# Fitting an antibody to a YdhG-like protein

How can a binder cover a surface where nonpolar side chains lie among charged ones? Burying hydrocarbon is favorable, but burying a charge strips away its water, a cost that a polar partner must repay. This is the problem posed by a largely helical site on the target, a YdhG-like domain-containing protein from Alphaproteobacteria.

Target sequence: MDTNDIHDIDAAIKEIVDTLHPDARYLPKYGGEVIAPDPDSDKTFVGGIYAYDGYVSLELSKGATFDDPSARLEGKGKARRHLKFQSAQEVADKDAAFYLRQALADYL

The binder is an antibody Fv, made of heavy and light variable domains.

Starting design: VH: QVQLVQSGAEVKKPGSSVKVSCKASGGTYGTRVVHWVRQAPGQGLEWIGRINLSRGWTNYNQKFKGRATITADKSTSTAYMELSSLRSEDTAVYYCARWFVKKYTDTYYWGQGTLVTVSS VL: QIQLTQSPSSLSASVGDRVTITCSASSSVFFLYWYQQKPGKAPKAWIYYTSSLQSGVPSRFSGSGSGTDYTLTISSLQPEDFATYYCQQGVGSSWTFGGGTKVEIK

Computed backbone of the complex, before any changes:
């Protein structure tokens, strides 16, 4: 996966977050960026964006609680789930907006 | 059915101020941001700014910075846009718009518009 | 700030015609929104996330594009489609609108 693919996936995810909640910030943490929904708090996160070899992961801190009718969420943790993207088109195809709406629900 | 209801039309003299209101009615899911847009007669749409109804965070189009003040009353789900030092070129229909989120759809709902006429 | 250029600014077309409206962004975006506006009315949300039709929008409408180049297409123009169409981007930081495309009866 090249740098342009990573930038395109990152931009697509951030455009959805900005549509839903324009006051969100993206803070460097844990080797990627966390999505901080409260501009007055550096400690509250709803998820994060992490680039790996071959894909970008959108982590959803409370993803185990989300409606997932198409079974797109991955992960086996107590609370965290994620979506993996190999292209910006997959951000749309896997309906990242549906999951980000749920991640940001308390701030909508 | 979601509705955004704006205050009524106003006629103003140059140099005065106007304050337009926008209230959501009906059940809605997750709408905290209100945008303000205007349209001069025969012209396109022009973004003025936005506010988060819960927290009061604003962002403005640079063109209106210093003249536009956007405020909110979160207890009534009402946003306000005040424009000062009015000129004839501020004659326009002023709209509010809110992003509404339902389980499987997203959309902007628009208020009915408020005509502000500035004339001597 | 991203600027949106719509083309054409106006067009005349007959019922049944295929109509294509373009929106070009000054730099890359991912999602573009389209609005329909009839005289004396507020804009209506028409297409969101580039290609998703709002509820109640006829299937003869479609949206497509990526990067800087986006289109709205009406496959077979109907009398109720005569309106002005606006593109919009910048949800989050600031909004920008295209200049509009007026679709008129020939």
């Amino acid at each position: 996966m090249d740098t342009n693919d990573i930038h395109d996936i990152d931009a697509a995810i951030k455009e959805i977050v900005d549509t839903l909640h324009p006051d969100a910030r993206y803070l460097p943490k844990y080797g990627g960026e966390v999505i901080a929904p409260d501009p007055d708090s550096d400690k509250t996160f709803v998820g994060g964006i992490y680039a790996y070899d071959g894909y970008v992961s959108l982590e959803l801190s409370k993803g185990a609680t989300f409606d997932d009718p198409s079974a797109r969420l991955e992960g086996k943790g107590k609370a965290r789930r994620h979506l993996k993207f190999q292209s910006a088109q997959e951000v749309a195809d896997k309906d990242a907006a549906f999951y980000l709406r749920q991640a940001l629900a308390d701030y909508l | 059915q979601v509705q955004l209801v704006q205050s009524g039309a106003e006629v103003k003299k140059p140099g005065s101020s106007v304050k337009v209101s926008c209230k959501a009615s009906g059940g809605t899911y997750g709408t905290r941001v209100v945008h303000w847009v205007r349209q001069a007669p025969g012209q396109g749409l022009e973004w003025i700014g936005r506010i988060n109804l819960s927290r009061g965070w604003t962002n403005y189009n640079q063109k209106f910075k210093g003249r536009a003040t956007i405020t909110a009353d979160k207890s009534t789900s009402t946003a306000y846009m005040e424009l000062s030092s009015l000129r004839s070129e501020d004659t326009a229909v002023y709209y509010c718009a809110r992003w509404f989120v339902k389980k499987y759809t997203d959309t902007y709902y628009w208020g009915q518009g408020t005509l502000v006429t500035v004339s001597s | 700030q991203i600027q949106l250029t719509q083309s054409p600014s106006s067009l005349s077309a007959s019922v049944g015609d295929r109509v294509t409206i373009t929106c070009s962004a000054s730099s890359s975006v991912f999602f573009l929104y389209w609005y329909q506006q009839k005289p004396g009315k507020a804009p209506k949300a028409w297409i969101y996330y580039t290609s998703s039709l709002q509820s109640g929008v006829p299937s003869r409408f479609s949206g497509s594009g990526s990067g800087t180049d986006y289109t709205l297409t009406i496959s077979s123009l109907q009398p109720e489609d005569f309106a002005t169409y606006y593109c919009q981007q910048g949800v989050g930081s600031s909004w920008t609108f295209g200049g509009g495309t007026k679709v008129e009866i020939k």

All structures and binding effects here are computed, so however reasonable they look, they remain unmeasured predictions. Binder residues are marked heavy or light, and numbering runs sequentially along each chain instead of following an antibody scheme. The CDRs are the loops an antibody normally uses for recognition. Each candidate is made from the best design so far and compared with it.

## Heavy Trp57Arg

Problem: What happens when an aromatic side chain in CDR-H2 becomes a flexible, positive one?

Solution: The mutation is predicted to weaken binding and is dropped. Neither this candidate nor the starting design can be placed reliably on the target, so contacts cannot explain the difference.

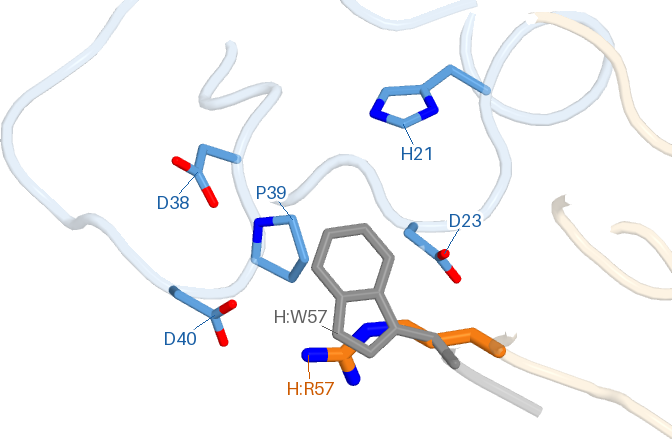
Heavy Trp57Arg, with the old side chain in gray, the new one in orange, and target His21, Asp23, Asp38, Pro39 and Asp40 in blue. Throughout, dashed lines are the polar contacts of just the one model drawn; some don't hold up in repeat predictions, and the text doesn't count them.

## Heavy Arg50Lys

Problem: Can lysine stand in for arginine in CDR-H2?

Solution: Predicted affinity decreases, and the starting design stays. Lysine keeps the charge but lacks arginine's broad hydrogen-bonding group. That may matter, although both binding arrangements are too uncertain to tell.

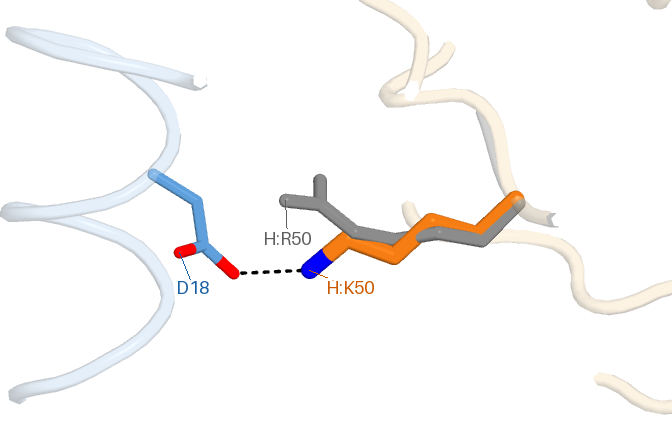
Heavy Arg50Lys, shown with target Asp18.

## Heavy Lys102Ser

Problem: What follows from exchanging a long, positive side chain in CDR-H3 for a small, neutral one?

Solution: This candidate is predicted to bind better and becomes the best design so far. The antibody now takes up a credible position, with heavy Ser102 just grazing target Arg101. Lysine may have been repelled by that arginine, or been too long to fit beside it.

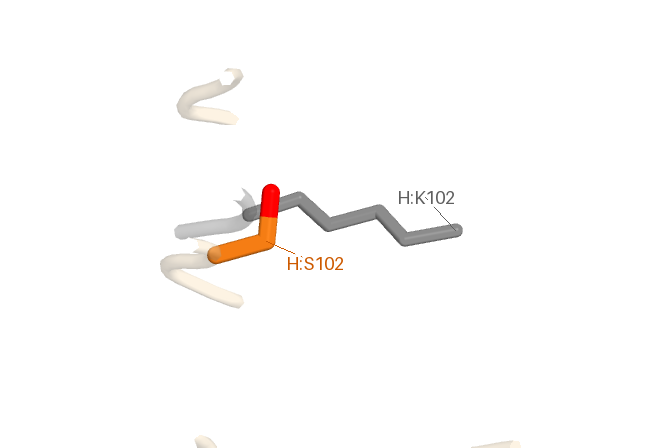
Heavy Lys102Ser, with no target residue near enough to be drawn.

## Heavy Arg50Gln

Problem: How does the design respond when this CDR-H2 position stays polar but loses its charge?

Solution: The change is expected to reduce affinity, so arginine stays. In the best design so far, heavy Arg50 rests against target Pro22 and forms a salt bridge with target Asp23. Glutamine cannot make that bridge, and the candidate has no dependable placement. Since lysine also fared worse earlier, arginine's shape may count along with its charge.

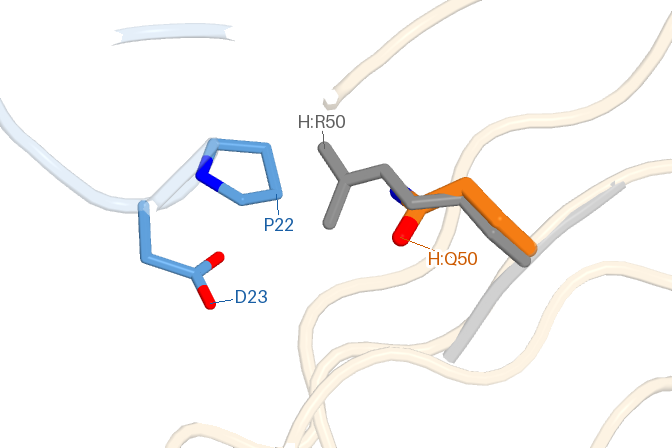
Heavy Arg50Gln, shown with target Pro22 and Asp23.

## Heavy Arg55Glu

Problem: What does reversing a charge in CDR-H2 do?

Solution: It is predicted to diminish binding greatly and is discarded. Heavy Arg55 pairs with target Asp40 in a salt bridge, whereas the glutamate variant has no well-defined position. An attraction has probably become a repulsion between carboxylates.

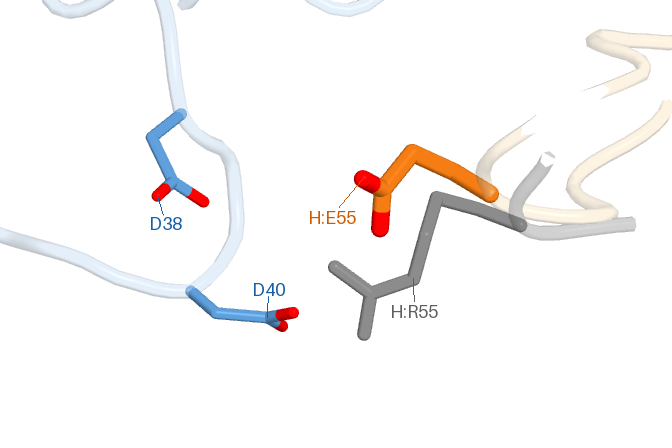
Heavy Arg55Glu, shown with target Asp38 and Asp40.

## Heavy Trp99Ser

Problem: What if a bulky CDR-H3 tryptophan shrinks to serine?

Solution: The candidate is predicted to bind worse and is set aside. Heavy Trp99 lies against target Thr19 and Leu20, and with serine the modelled complex becomes uncertain. A small hydroxyl side chain likely offers too little nonpolar surface to cover this patch.

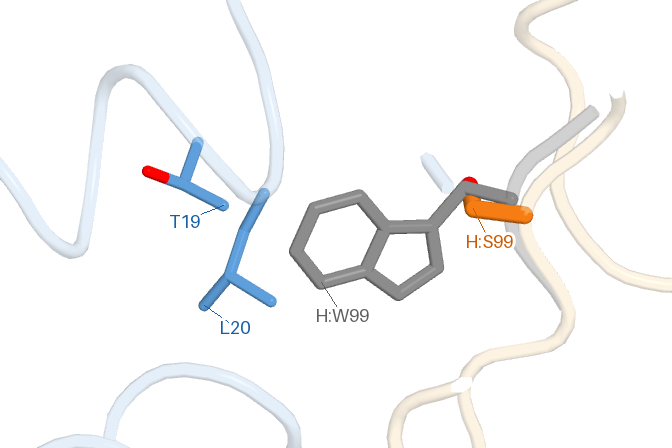
Heavy Trp99Ser, shown with target Thr19 and Leu20.

## Light Ser93Tyr

Problem: How does a large aromatic ring fare in place of a CDR-L3 serine?

Solution: Predicted affinity decreases sharply, so serine remains. Light Ser93 sits against target Pro22, but the tyrosine variant cannot be positioned with confidence. The ring may need more room than the space beside the proline allows.

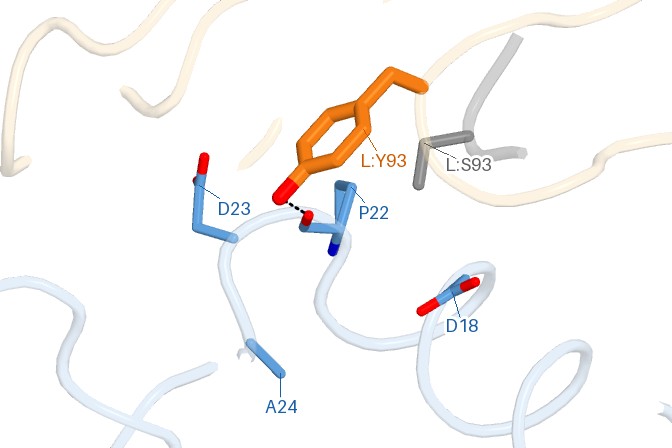
Light Ser93Tyr, shown with target Asp18, Pro22, Asp23 and Ala24.

## Heavy Asn52Ile

Problem: What comes of replacing a polar amide in CDR-H2 with a branched hydrocarbon?

Solution: The mutation is predicted to strengthen binding greatly and is carried forward. Heavy Asn52 only brushes target Asp23, while isoleucine packs against target Pro22. Proline's nonpolar ring is a plausible match for it.

The antibody also shifts on the target. Heavy Arg32 leaves target Tyr107 to lie against target His21 and form a salt bridge with target Asp23, which also gains a hydrogen bond from heavy Ser54. Heavy Arg50 loses its contacts with target Pro22 and Asp23. The benefit may therefore come from the whole rearrangement as well as the new packing.

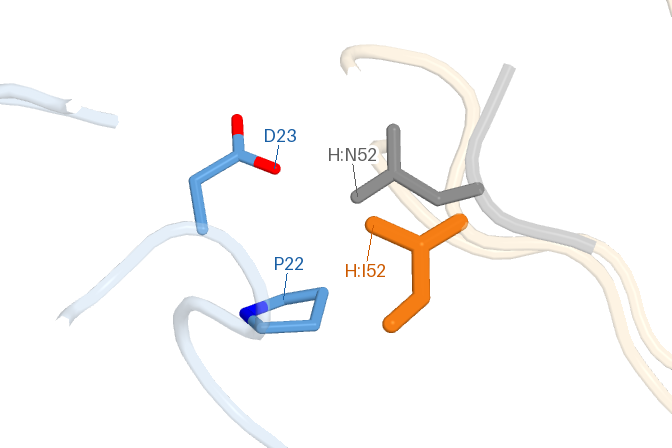
Heavy Asn52Ile, shown with target Pro22 and Asp23.

## Heavy Trp99Leu

Problem: How does leucine compare with tryptophan in CDR-H3?

Solution: Leucine is expected to enhance affinity and joins the best design so far. Both side chains contact target Thr19, and the new interactions arise further along the loop. Heavy Tyr104 gains a hydrogen bond to target Asp67 and packing against target Phe98, while heavy Asp106 settles against target Leu20. Leucine may let the loop seat more closely while keeping the nonpolar contact that serine could not supply.

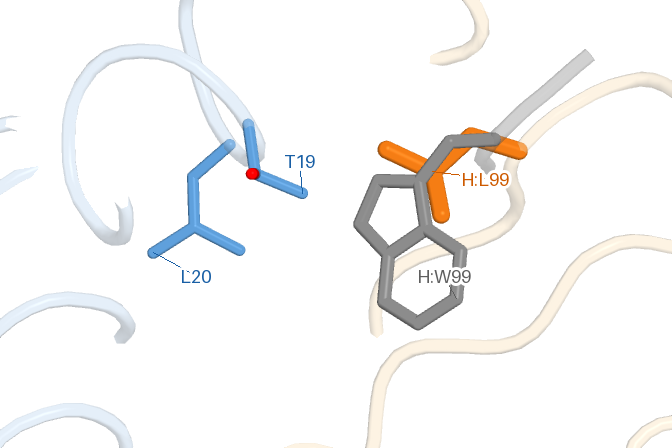
Heavy Trp99Leu, shown with target Thr19 and Leu20.

## Light Val91Pro

Problem: What is the effect of putting proline in place of a CDR-L3 valine?

Solution: This candidate is predicted to bind far worse and is rejected. The contacts do not explain why: proline packs against target Glu15, which valine scarcely reaches, and heavy Arg55 gains a salt bridge with target Asp23. Proline restricts the backbone and removes its amide hydrogen, so loop strain is one possibility.

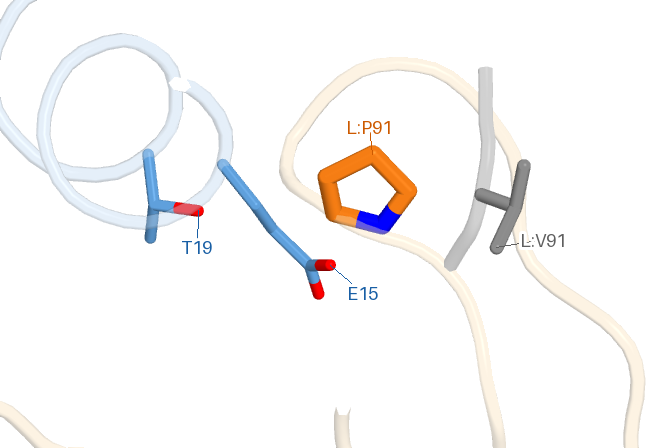
Light Val91Pro, shown with target Glu15 and Thr19.

## Heavy Arg32Asn

Problem: What happens when a CDR-H1 arginine becomes a shorter, neutral amide?

Solution: The exchange is predicted to weaken binding severely, and arginine is retained. Heavy Arg32 donates a hydrogen bond to the backbone of target Tyr107, whereas asparagine makes only glancing contact with target Leu108. Asparagine can donate hydrogen bonds too, but probably lacks the reach, and it offers no charge to the nearby target Asp23.

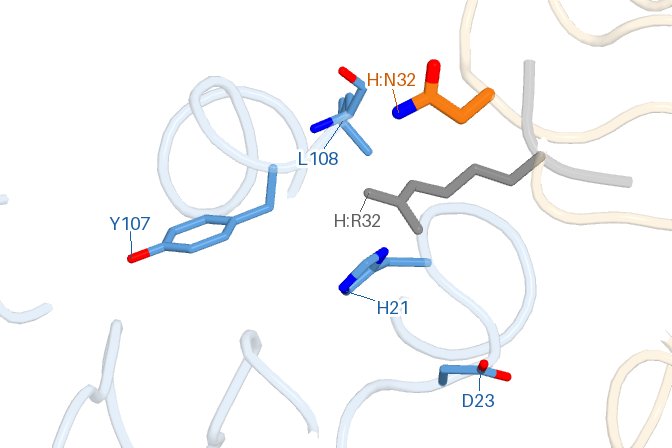
Heavy Arg32Asn, shown with target His21, Asp23, Tyr107 and Leu108.

## Heavy Asp106Pro

Problem: How does CDR-H3 respond to trading aspartate for proline?

Solution: Predicted affinity decreases steeply, so aspartate stays. Heavy Asp106 lies against target Leu20 and makes a salt bridge with target Arg101. With proline, no trustworthy arrangement emerges. The lost charge pair and an altered loop shape could both contribute, and this mutation cannot separate them.

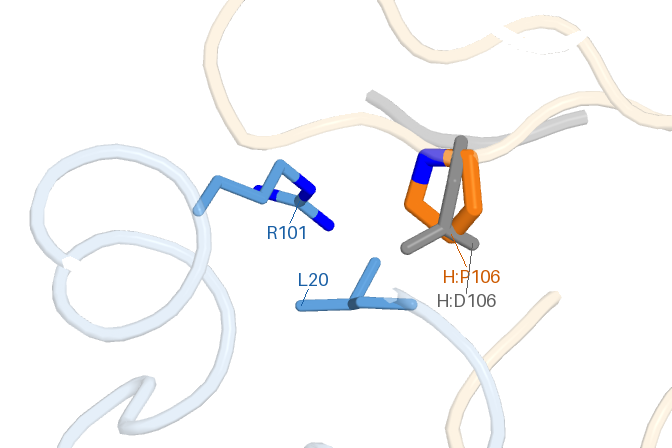
Heavy Asp106Pro, shown with target Leu20 and Arg101.

## Light Phe31Tyr

Problem: What difference does adding a hydroxyl to a CDR-L1 ring make?

Solution: The addition is expected to reduce affinity and is not kept. Either ring nestles among target Ala12, Glu15, Ile16 and Ala92, and tyrosine adds a hydrogen bond to the backbone of target Ala12. That bond may not repay the cost of taking the hydroxyl out of water into mostly nonpolar surroundings.

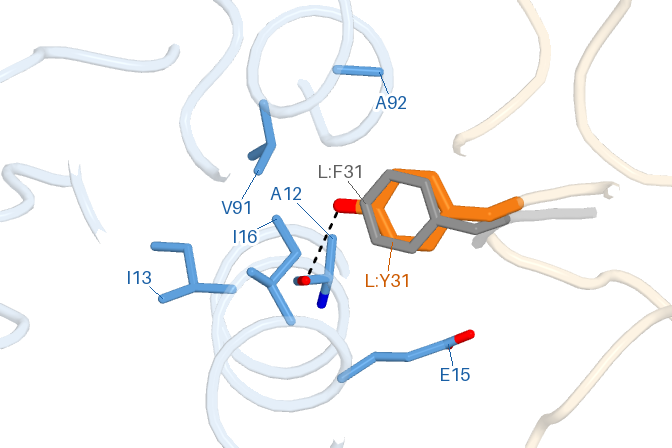
Light Phe31Tyr, shown with target Ala12, Ile13, Glu15, Ile16, Val91 and Ala92.

## Light Tyr49Asp

Problem: What if a CDR-L2 tyrosine gives way to a short acid?

Solution: The mutation is predicted to diminish binding substantially, so tyrosine remains. Light Tyr49 covers target Ile16 and Ala97, while the aspartate variant has no reliable placement. A carboxylate is probably a poor substitute for a ring against these hydrocarbon side chains.

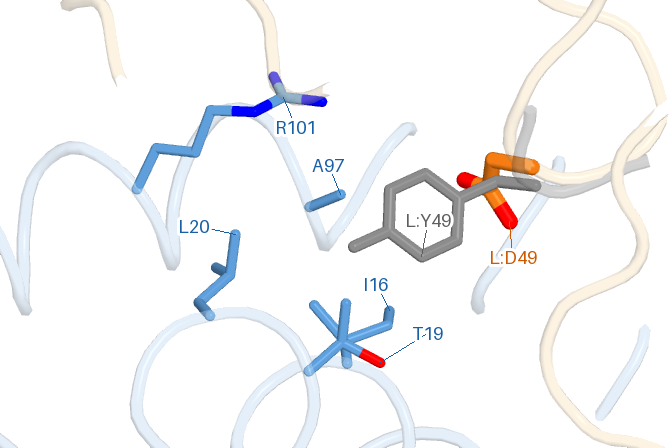
Light Tyr49Asp, shown with target Ile16, Thr19, Leu20, Ala97 and Arg101.

## Light Phe30His

Problem: How does a smaller, more polar ring perform in CDR-L1?

Solution: The histidine candidate is predicted to bind worse and is dropped. Light Phe30 spans target Asp8, Ala11 and Ala12. Histidine keeps the alanine contacts but loses the aspartate, suggesting that the larger, less polar ring covers this stretch of helix better.

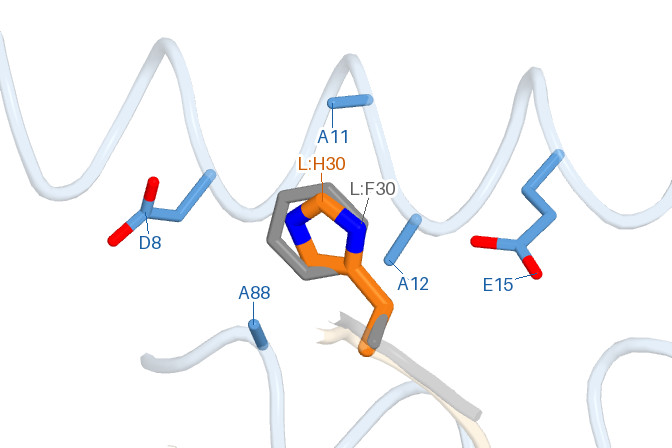
Light Phe30His, shown with target Asp8, Ala11, Ala12, Glu15 and Ala88.

## Heavy Trp57Thr

Problem: What results when the CDR-H2 tryptophan becomes a small, branched, polar residue?

Solution: Threonine is predicted to boost binding and is kept. Heavy Trp57 only skims target Asp23, and threonine has no persistent target contact, so direct interactions do not account for the gain. A compact residue may suit the loop better than tryptophan or the long arginine tried earlier, although arginine was tested in the starting design.

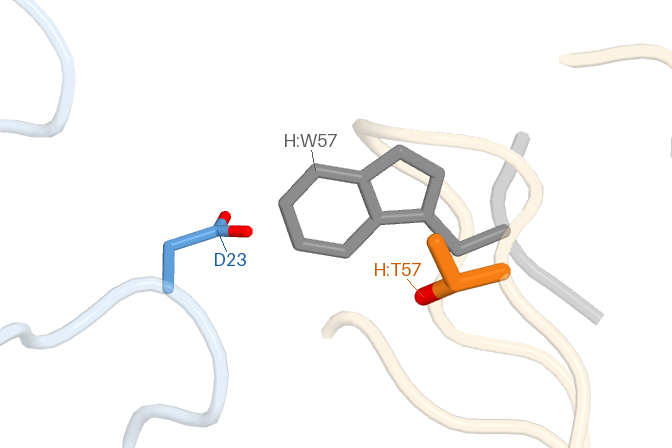
Heavy Trp57Thr, shown with target Asp23.

## Heavy Asn52Ile + Trp57Thr + Trp99Leu + Lys102Ser

The best design overall combines these heavy mutations with an unchanged light chain. It is predicted to bind far better than the starting design, and its interface is modelled with confidence.

Final design: VH: QVQLVQSGAEVKKPGSSVKVSCKASGGTYGTRVVHWVRQAPGQGLEWIGRIILSRGTTNYNQKFKGRATITADKSTSTAYMELSSLRSEDTAVYYCARLFVSKYTDTYYWGQGTLVTVSS VL: QIQLTQSPSSLSASVGDRVTITCSASSSVFFLYWYQQKPGKAPKAWIYYTSSLQSGVPSRFSGSGSGTDYTLTISSLQPEDFATYYCQQGVGSSWTFGGGTKVEIK

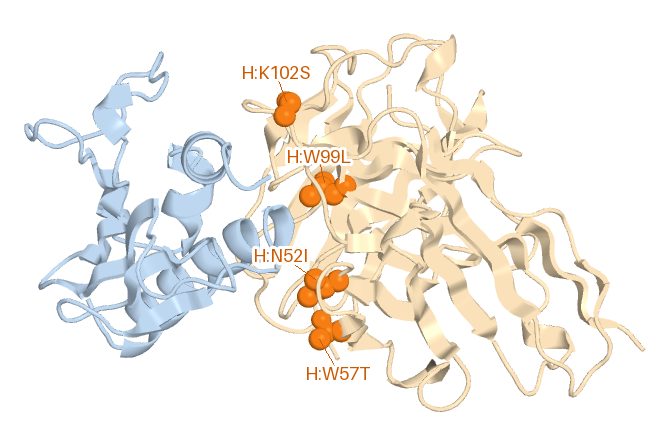
The whole final complex, with the target in pale blue, the binder in pale orange, and side chains that differ from the start as orange spheres.

## What this target wants from a binder

On the light chain, the predictions favor aromatic rings against the target's helices: Phe30 over target Asp8, Ala11 and Ala12, Phe31 among target Ala12, Glu15, Ile16, Val91 and Ala92, and Tyr49 over target Ile16 and Ala97. Light Tyr33 also hydrogen-bonds to target Glu15, though no candidate tests it.

On the heavy chain, they favor medium-sized hydrocarbons, with Ile52 on target Pro22 and Leu99 on target Thr19, alongside complementary charges. Heavy Asp106 pairs with target Arg101. In the final model, heavy Arg32, Ser54 and Arg55 converge on target Asp23, and heavy Arg32 also reaches target His21 and the Tyr107 backbone. Heavy Val101 and Tyr104, both untested, extend the interface to target Leu108 and Asp67, respectively. Small, neutral residues are preferred at heavy 57 and 102, where there is little direct contact.

The predictions argue against acids at heavy 55 or light 49, more polar rings at light 30 or 31, a bulky ring at light 93, and proline at light 91 or heavy 106. They also disfavor shortening heavy Arg32, shrinking heavy 99 as far as serine and, at least before the antibody shifts, replacing heavy Arg50. An added contact does not by itself raise predicted affinity, so a side chain should also suit the polarity of its surroundings and the shape of its loop.